Interviewer: The target is a molybdate transport system regulatory protein from Marinilabiliales: MTRPFNVTGSLEIYKGGECFLDTKRIALLKLIKDKGSINSASKELKMSYQQAWHYIKSMNELSPLPVIVKQRGGSNGGGTMVTRYGERIIREFEALVEKHDAFKDQVDESLWLCKF

The starting binder is a nanobody: EVQLVESGGGVVQPGRSLRLSCAASGFTIRIFAMHWVRQAPGKGLEWIGNIKSSGSTNYNPSLKSLVTISRDDSTNTLYLQMNSLRAEDTAIYYCARSLLGGGYSILRNIGEVSWGKGTLVTVSS

Backbone model:
């Protein structure tokens, strides 16, 4: 199958040389929001629990407000909660990804190099 | 476990309409971007469109006038409405979940997308 060239890439947001947000971090937040559990979210991402916790700590440290907080758990499972600020971060990052994807699609159709 | 089960396929006459359903389990569809993708016989995957967590939709420009994607959050079900069907619309139709939005770009990263098994739509006179 003959395939044309296409533009690719992903967005990352940095603070002072450290990655604050990328696609994997946002996916982790969304899965924690859905499942209420870092362990369950990390399993779905095929990510170690330790790596997931590292991402969470890093996001919270770099952020002006907590993105995720721990909830005290009862017998049915304590868990983690994405804060209102965390939900806003997810929405704003997704909006940015949307614009970035639209830009890449437009370039794929218009750039002379991508038409070979 | 994440499961996506398409239904509503079958044989339909040209010019008719058809609505496909995708029942999702193991996750809340409103939180994620949901997509429809199709594969005609002997062809590659073709992205149809998506609905994002916000409810906004985006469509393949070549199909935009013929399709509508909607979602029922209370039943965790994704829908694809197709109108004015033609023989070239014969394909296996898949629903898919991506962890972020993405349009056509989900076809660049198939391994990070959860897929249903598909439902066959045959348009024949």
């Amino acid at each position: 199958m003959t395939r044309p060239f296409n533009v690719t890439g992903s967005l990352e947001i940095y603070k002072g040389g450290e990655c604050f947000l990328d696609t994997k971090r946002i996916a982790l937040l969304k899965l924690i929001k859905d499942k209420g559990s870092i362990n369950s979210a990390s399993k779905e991402l095929k990510m170690s629990y330790q790596q997931a916790w590292h991402y969470i700590k890093s996001m919270n440290e770099l952020s002006p407000l907590p993105v995720i907080v721990k909830q005290r758990g009862g017998s049915n499972g304590g868990g983690t909660m994405v804060t209102r600020y965390g939900e806003r971060i997810i929405r704003e990052f997704e909006a940015l990804v949307e614009k970035h994807d639209a830009f890449k699609d437009q370039v794929d159709e218009s750039l002379w190099l991508c038409k070979f | 476990e994440v499961q996506l089960v398409e239904s509503g396929g079958g044989v339909v006459q040209p010019g008719r309409s058809l609505r496909l359903s995708c029942a999702a389990s193991g996750f809340t569809i409103r939180i994620f971007a949901m997509h429809w993708v199709r594969q005609a016989p002997g062809k590659g995957l073709e992205w149809i469109g998506n609905i994002k967590s916000s409810g906004s939709t985006n469509y393949n420009p070549s199909l935009k006038s013929l399709v509508t994607i909607s979602r029922d959050d209370s039943t965790n079900t994704l829908y694809l409405q197709m109108n004015s069907l033609r023989a070239e619309d014969t394909a296996i139709y898949y629903c898919a979940r991506s962890l972020l939005g993405g349009g056509y770009s989900i076809l660049r990263n198939i391994g990070e997308v959860s897929w249903g098994k598909g439902t066959l739509v045959t348009v024949s006179s």

How does it sit?

Designer: Mostly against helices. In CDR1, Thr28 hydrogen-bonds to target Asp34, Ile31 lies against target Lys30 and Asp34, and Phe32 meets target Leu31. In CDR2, Lys52 rests on target Glu98. In CDR3, Arg97 forms a salt bridge with target Glu44, Leu99 and Leu100 cover target Thr23, Ile26, Ala27 and Phe93, and Gly102 makes a backbone hydrogen bond to target Asp101.

Numbering is sequential along each chain, not by an antibody scheme. All structures and binding changes here are computed, not measured.

Interviewer: Would Thr28→Ile with Phe32→Ile help or hurt the interaction?

Designer: Hurt badly, the prediction says. The variant has no reliable placement, so its contacts are unknown. Removing the hydroxyl beside target Asp34 or the ring against target Leu31 could be responsible, but this trial cannot separate them.

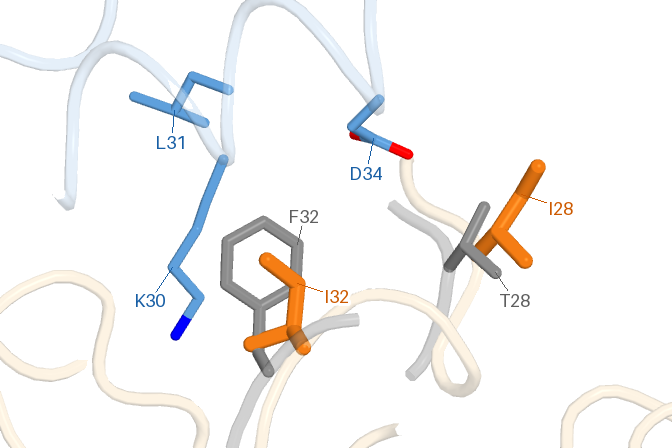
Thr28→Ile and Phe32→Ile, with old side chains gray, new ones orange, and target Lys30, Leu31 and Asp34 blue. Here and below, any dashes link polar atoms that lie close in one sampled model; only those that persist from model to model count as bonds in the text.

Interviewer: Compared with the incumbent, our best design so far, does Ile31→Asp improve binding?

Designer: No, predicted binding declines. Isoleucine's packing and its backbone hydrogen bond to target Lys30 give way to a carboxylate near target Asp34. Repulsion and lost packing probably outweigh a new hydrogen bond from binder Ser105 to target Asp101.

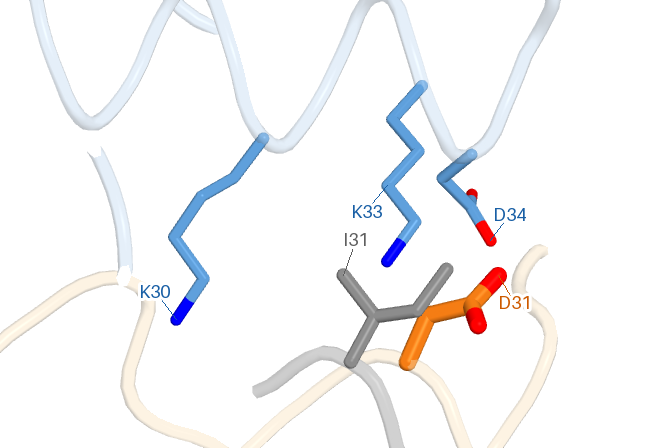
Ile31→Asp beside target Lys30, Lys33 and Asp34.

Interviewer: Does the Leu99→Arg variant still hold on as well?

Designer: No, it is expected to hold on far less well. Leucine covers target Ala27, a small nonpolar surface that probably suits a long, charged side chain poorly. No trustworthy pose emerges to confirm that.

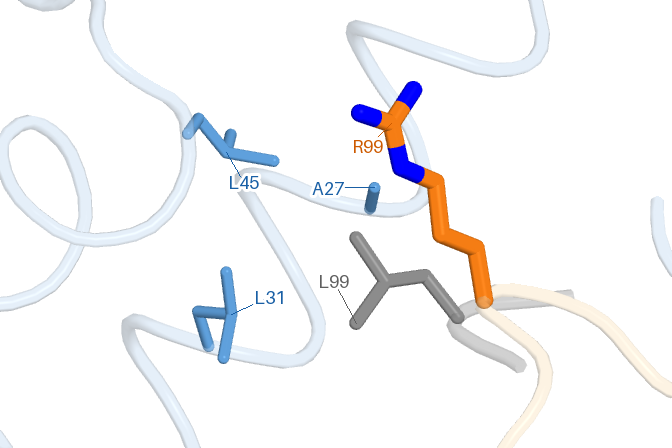
Leu99→Arg with target Ala27, Leu31 and Leu45.

Interviewer: Is Tyr104→Asn favourable for binding?

Designer: It is predicted to be neutral. Neither side chain at this CDR3 position keeps a consistent contact with the target, so there seems little to lose. The start remains the incumbent.

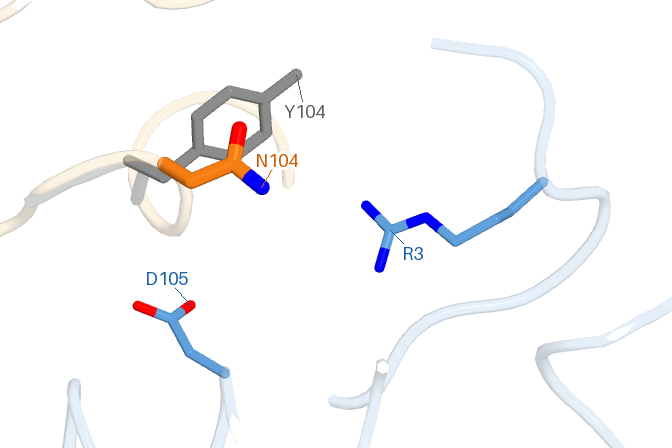
Tyr104→Asn with target Arg3 and Asp105.

Interviewer: Tell me whether Ser53→Asp leaves binding better or worse.

Designer: Neither; modelled binding is about equal. This CDR2 serine only grazes target Glu94. Aspartate brings a negative charge near that glutamate, but the position may be too peripheral for it to matter.

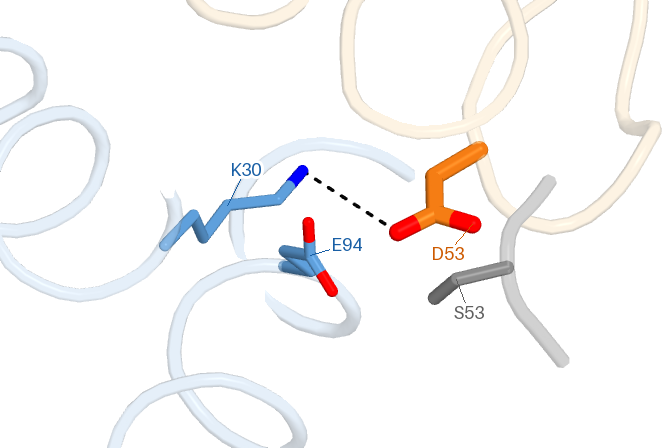
Ser53→Asp near target Lys30 and Glu94.

Interviewer: Would Ile31→Asp together with Arg108→Lys help or hurt?

Designer: Hurt, by prediction, and the pose is too uncertain to read. In the incumbent, Ile31 sits against target Lys30 and Asp34, while Arg108 in CDR3 just brushes target Asn6. Asp31 already does poorly alone, so the lysine need not be at fault.

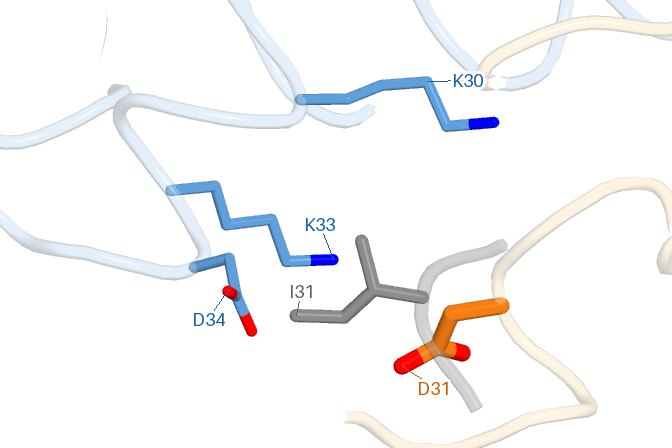
Ile31→Asp with target Lys30, Lys33 and Asp34.

Interviewer: Against the incumbent, does Leu100→Val improve binding?

Designer: Yes, predicted binding improves, and this becomes the incumbent. Valine keeps contact with target Thr23 and Ile26 and trades target Phe93 for Ala27, while binder Ile31 gains contact with target Lys33. The shorter nonpolar side chain may let the loops settle differently in this design.

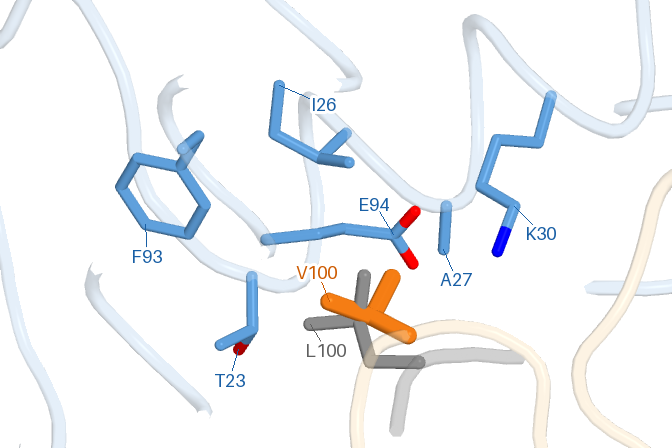
Leu100→Val among target Thr23, Ile26, Ala27 and Phe93.

Interviewer: Does the Ser105→Lys variant hold on as well as that?

Designer: Yes, just as well in the prediction, but it is not kept. This CDR3 position gives up a hydrogen bond to target Asp101 for salt bridges with target Asp105 and Asp108 and contact with target Lys104. Binder Arg108 loses its own bridge to target Asp105, so gains and losses may cancel.

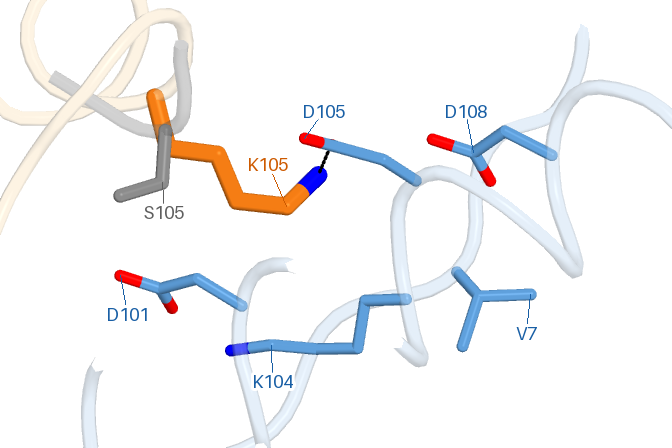
Ser105→Lys with target Asp101, Lys104, Asp105 and Asp108.

Interviewer: Is Ile31→Phe a favourable mutation?

Designer: Neither favourable nor harmful, as computed, so isoleucine stays. The ring still lies against target Lys33 and Asp34, though no longer target Lys30. This spot appears to tolerate a larger hydrophobic side chain.

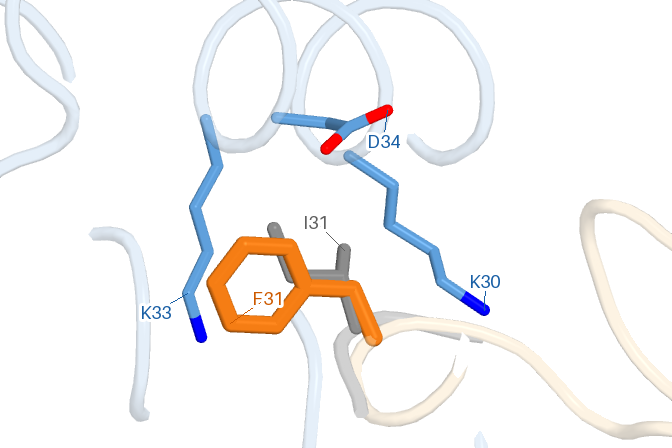
Ile31→Phe beside target Lys30, Lys33 and Asp34.

Interviewer: Tell me whether Ala33→Asp with Tyr104→Arg leaves binding better or worse.

Designer: Better, by prediction, and both enter the incumbent. The contacts do not explain why. In CDR1, Ala33 has no lasting contact, and its replacement sits near the similarly charged target Glu94. Tyr104 rests on target Asp105 in the outgoing incumbent, whereas arginine hardly reaches it. Arginine may suit that acidic neighbourhood, but neither mutation can be credited alone.

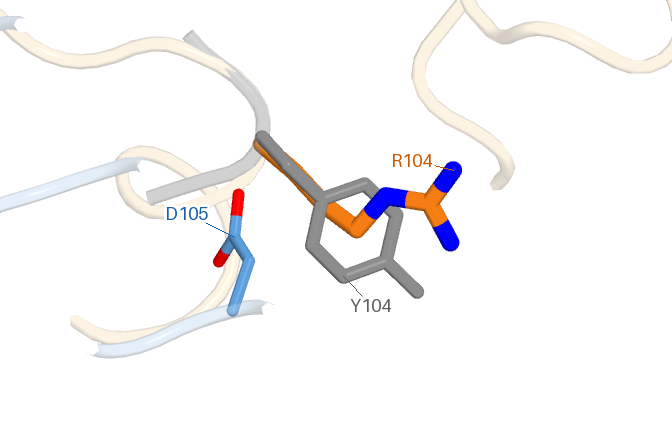
Tyr104→Arg near target Asp105.

Interviewer: Would Gly26→Tyr with Gly101→Tyr help or hurt?

Designer: The pair is predicted to hurt. In CDR1, position 26 goes from skimming target Lys35 to a backbone hydrogen bond with it. In CDR3, Tyr101 meets target Thr23, where glycine lightly touched target Glu94, Val97 and Asp101. Binder Gly102 loses its bond to target Asp101, and binder Lys52 leaves target Glu98. Added bulk may disturb the neighbours, though neither tyrosine is tested alone.

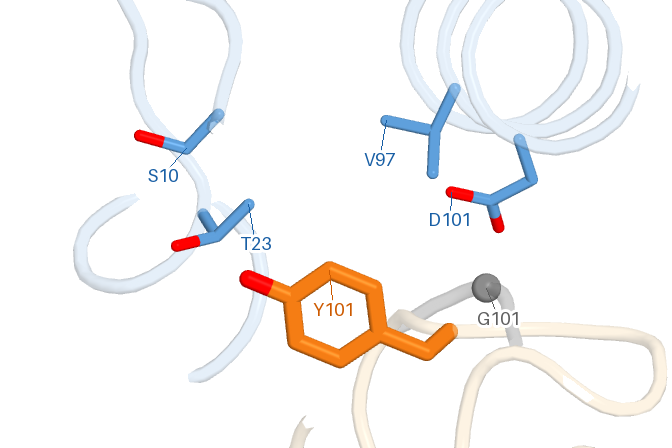
Gly101→Tyr with target Ser10, Thr23, Val97 and Asp101.

Interviewer: Does Phe32→Trp with Arg108→Tyr improve on the incumbent?

Designer: No, predicted binding falls sharply. Trp32 keeps contact with target Lys30 and Leu31 and hydrogen-bonds to target Asp34, but binder Ile31 parts from target Lys33, and binder Leu99 from target Leu31. Tyr108 still touches target Asn6 but lacks arginine's salt bridges to target Asp105 and Asp108. Crowding, lost charge pairing or both could be the cause.

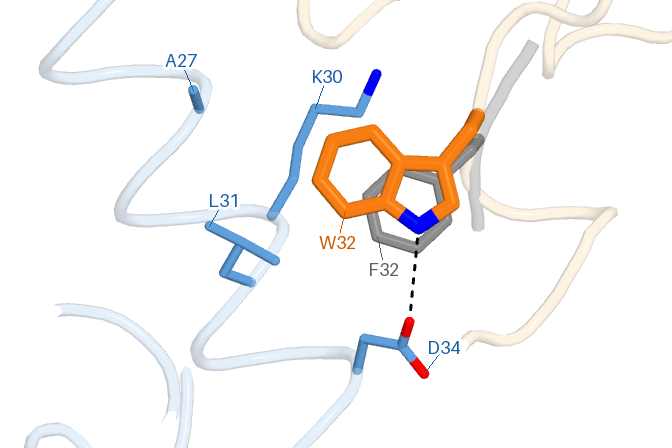
Phe32→Trp with target Ala27, Lys30, Leu31 and Asp34.

Interviewer: Does the Ile31→Pro variant still hold on as well?

Designer: No, its modelled hold is far weaker. Proline keeps contact with target Asp34 but loses target Lys30 and Lys33. Target Asp34 also loses its backbone hydrogen bond with binder Thr28 and its contact with binder Phe32. Proline restricts the backbone and lacks an amide hydrogen, so it probably distorts CDR1.

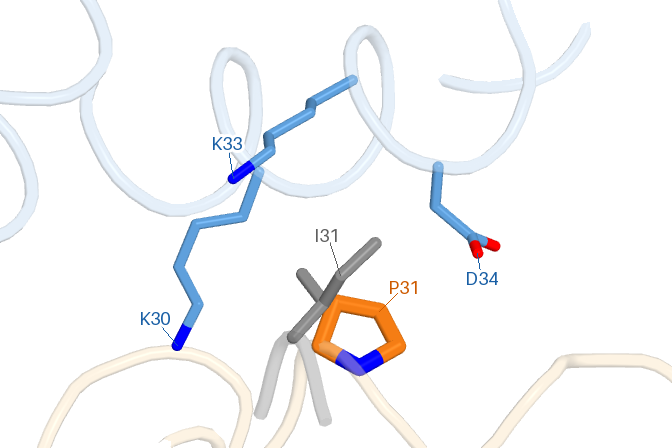
Ile31→Pro beside target Lys30, Lys33 and Asp34.

Interviewer: Is Val100→Tyr with Gly103→Phe favourable?

Designer: No, the prediction is unfavourable. Tyr100 leaves target Ile26 and reaches target Lys24 and Leu45. Phe103 spreads over target Asp101, Ala102 and Asp105, where glycine made only a glancing contact. The binder shifts, Leu99 comes off target Ala27, and backbone bonds from binder Leu99 and Gly102 disappear. The rings seem to gain contacts by displacing established ones.

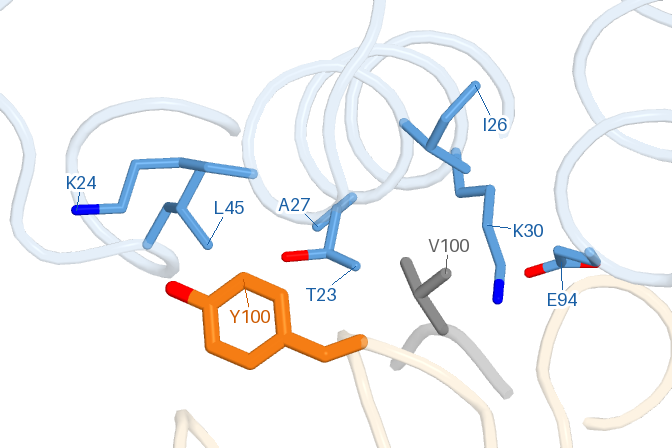
Val100→Tyr among target Thr23, Lys24, Ile26, Ala27 and Leu45.

Interviewer: Tell me whether Lys52→Tyr leaves binding better or worse than the incumbent's.

Designer: Better in the prediction, and it is carried forward. Tyrosine keeps lysine's contact with target Glu98 and adds a hydrogen bond to target Asp101. Binder Ser54 now bonds to target Glu98, and binder Gly103 makes a backbone bond to target Asp101, although binder Arg108 loses its bridge to target Asp108. A ring tipped with a hydroxyl probably suits this acidic helix by both packing and donating a hydrogen bond.

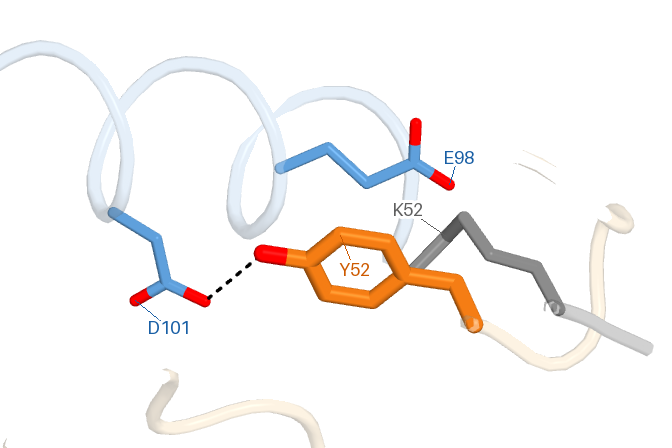
Lys52→Tyr beside target Glu98 and Asp101.

Interviewer: Would Ser53→Ala with Val100→Leu help or hurt?

Designer: Neither, really, as modelled, so the incumbent stands. Position 53 still only grazes target Glu94. Leucine keeps target Thr23 and Ile26 and exchanges target Ala27 for Phe93, Glu94 and Val97. Valine's earlier advantage may depend on the surrounding sequence, or the alanine may offset its loss.

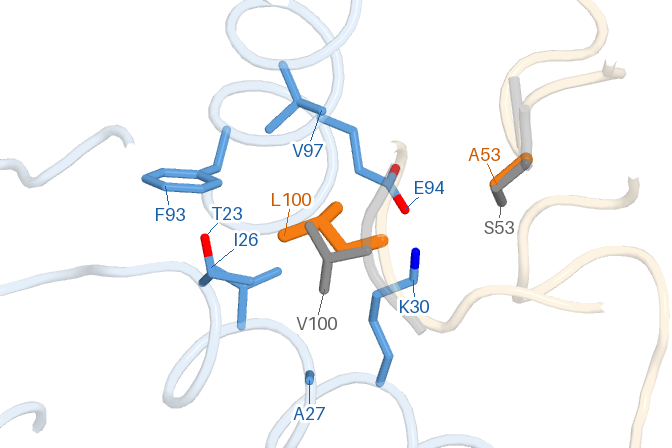
Val100→Leu and Ser53→Ala with target Thr23, Ile26, Ala27, Phe93, Glu94 and Val97.

Interviewer: Compared with the incumbent, does Ser54→Asn improve binding?

Designer: No, predicted binding is on a par, and serine stays. Both side chains hydrogen-bond from CDR2 to target Glu98, so an amide apparently serves as well as a hydroxyl.

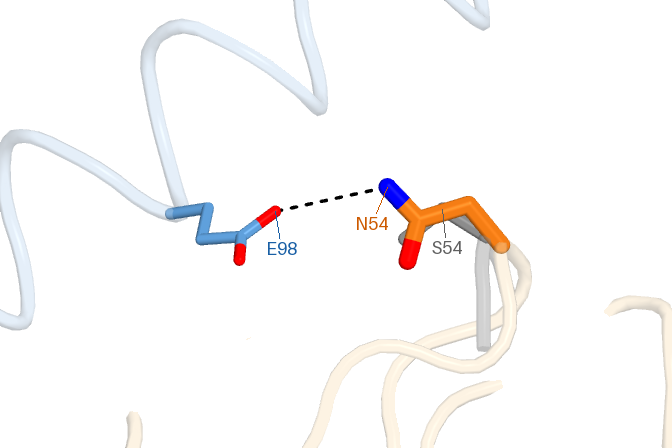
Ser54→Asn beside target Glu98.

Interviewer: Which design is best overall?

Designer: The one carrying Ala33→Asp, Lys52→Tyr, Leu100→Val and Tyr104→Arg, predicted to bind far better than the start: EVQLVESGGGVVQPGRSLRLSCAASGFTIRIFDMHWVRQAPGKGLEWIGNIYSSGSTNYNPSLKSLVTISRDDSTNTLYLQMNSLRAEDTAIYYCARSLVGGGRSILRNIGEVSWGKGTLVTVSS

Its interface is modelled with confidence. Here binder Asp33 forms a salt bridge with target Lys30, while still near target Glu94, and binder Arg104 pairs with target Glu109. Neither bridge is evident when those mutations first enter, so they only suggest why the pair helps.

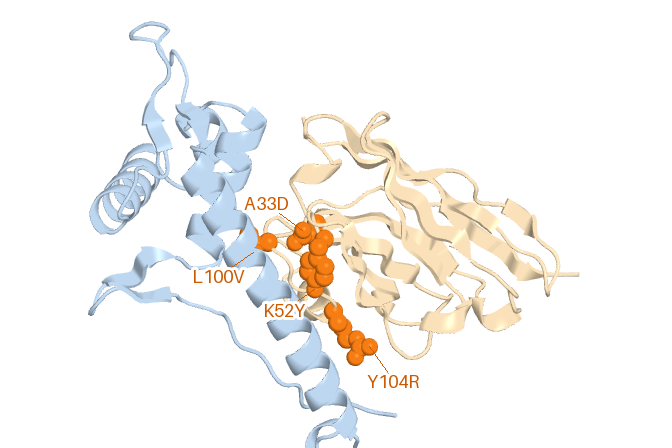
The whole final complex, with the target pale blue, the binder pale orange and side chains that differ from the start as orange spheres.

Interviewer: What does this target want from a binder?

Designer: The predictions favour nonpolar contact along the target's helical stretch from Thr23 to Asp34. On the binder, that means isoleucine or phenylalanine at 31, Phe32, Leu99, and an aliphatic side chain at 100, where valine does at least as well as leucine. Binder Thr28 and Arg97 flank these, engaging target Asp34 and Glu44.

Along the target's acidic stretch from Glu98 to Glu109, they favour hydrogen-bond donors from the binder: Tyr52, serine or asparagine at 54, and the backbone of Gly102 and Gly103. Binder Asp33 and Arg104 are favoured as a pair, while positions 53 and 105 tolerate the changes tried.

They argue against aspartate or proline at binder position 31 and arginine at 99. Less certainly, since these mutations come in pairs, they discourage replacing Thr28, Phe32 or Arg108, and putting large rings at 100, 101 or 103, where new contacts come with the loss of existing backbone hydrogen bonds.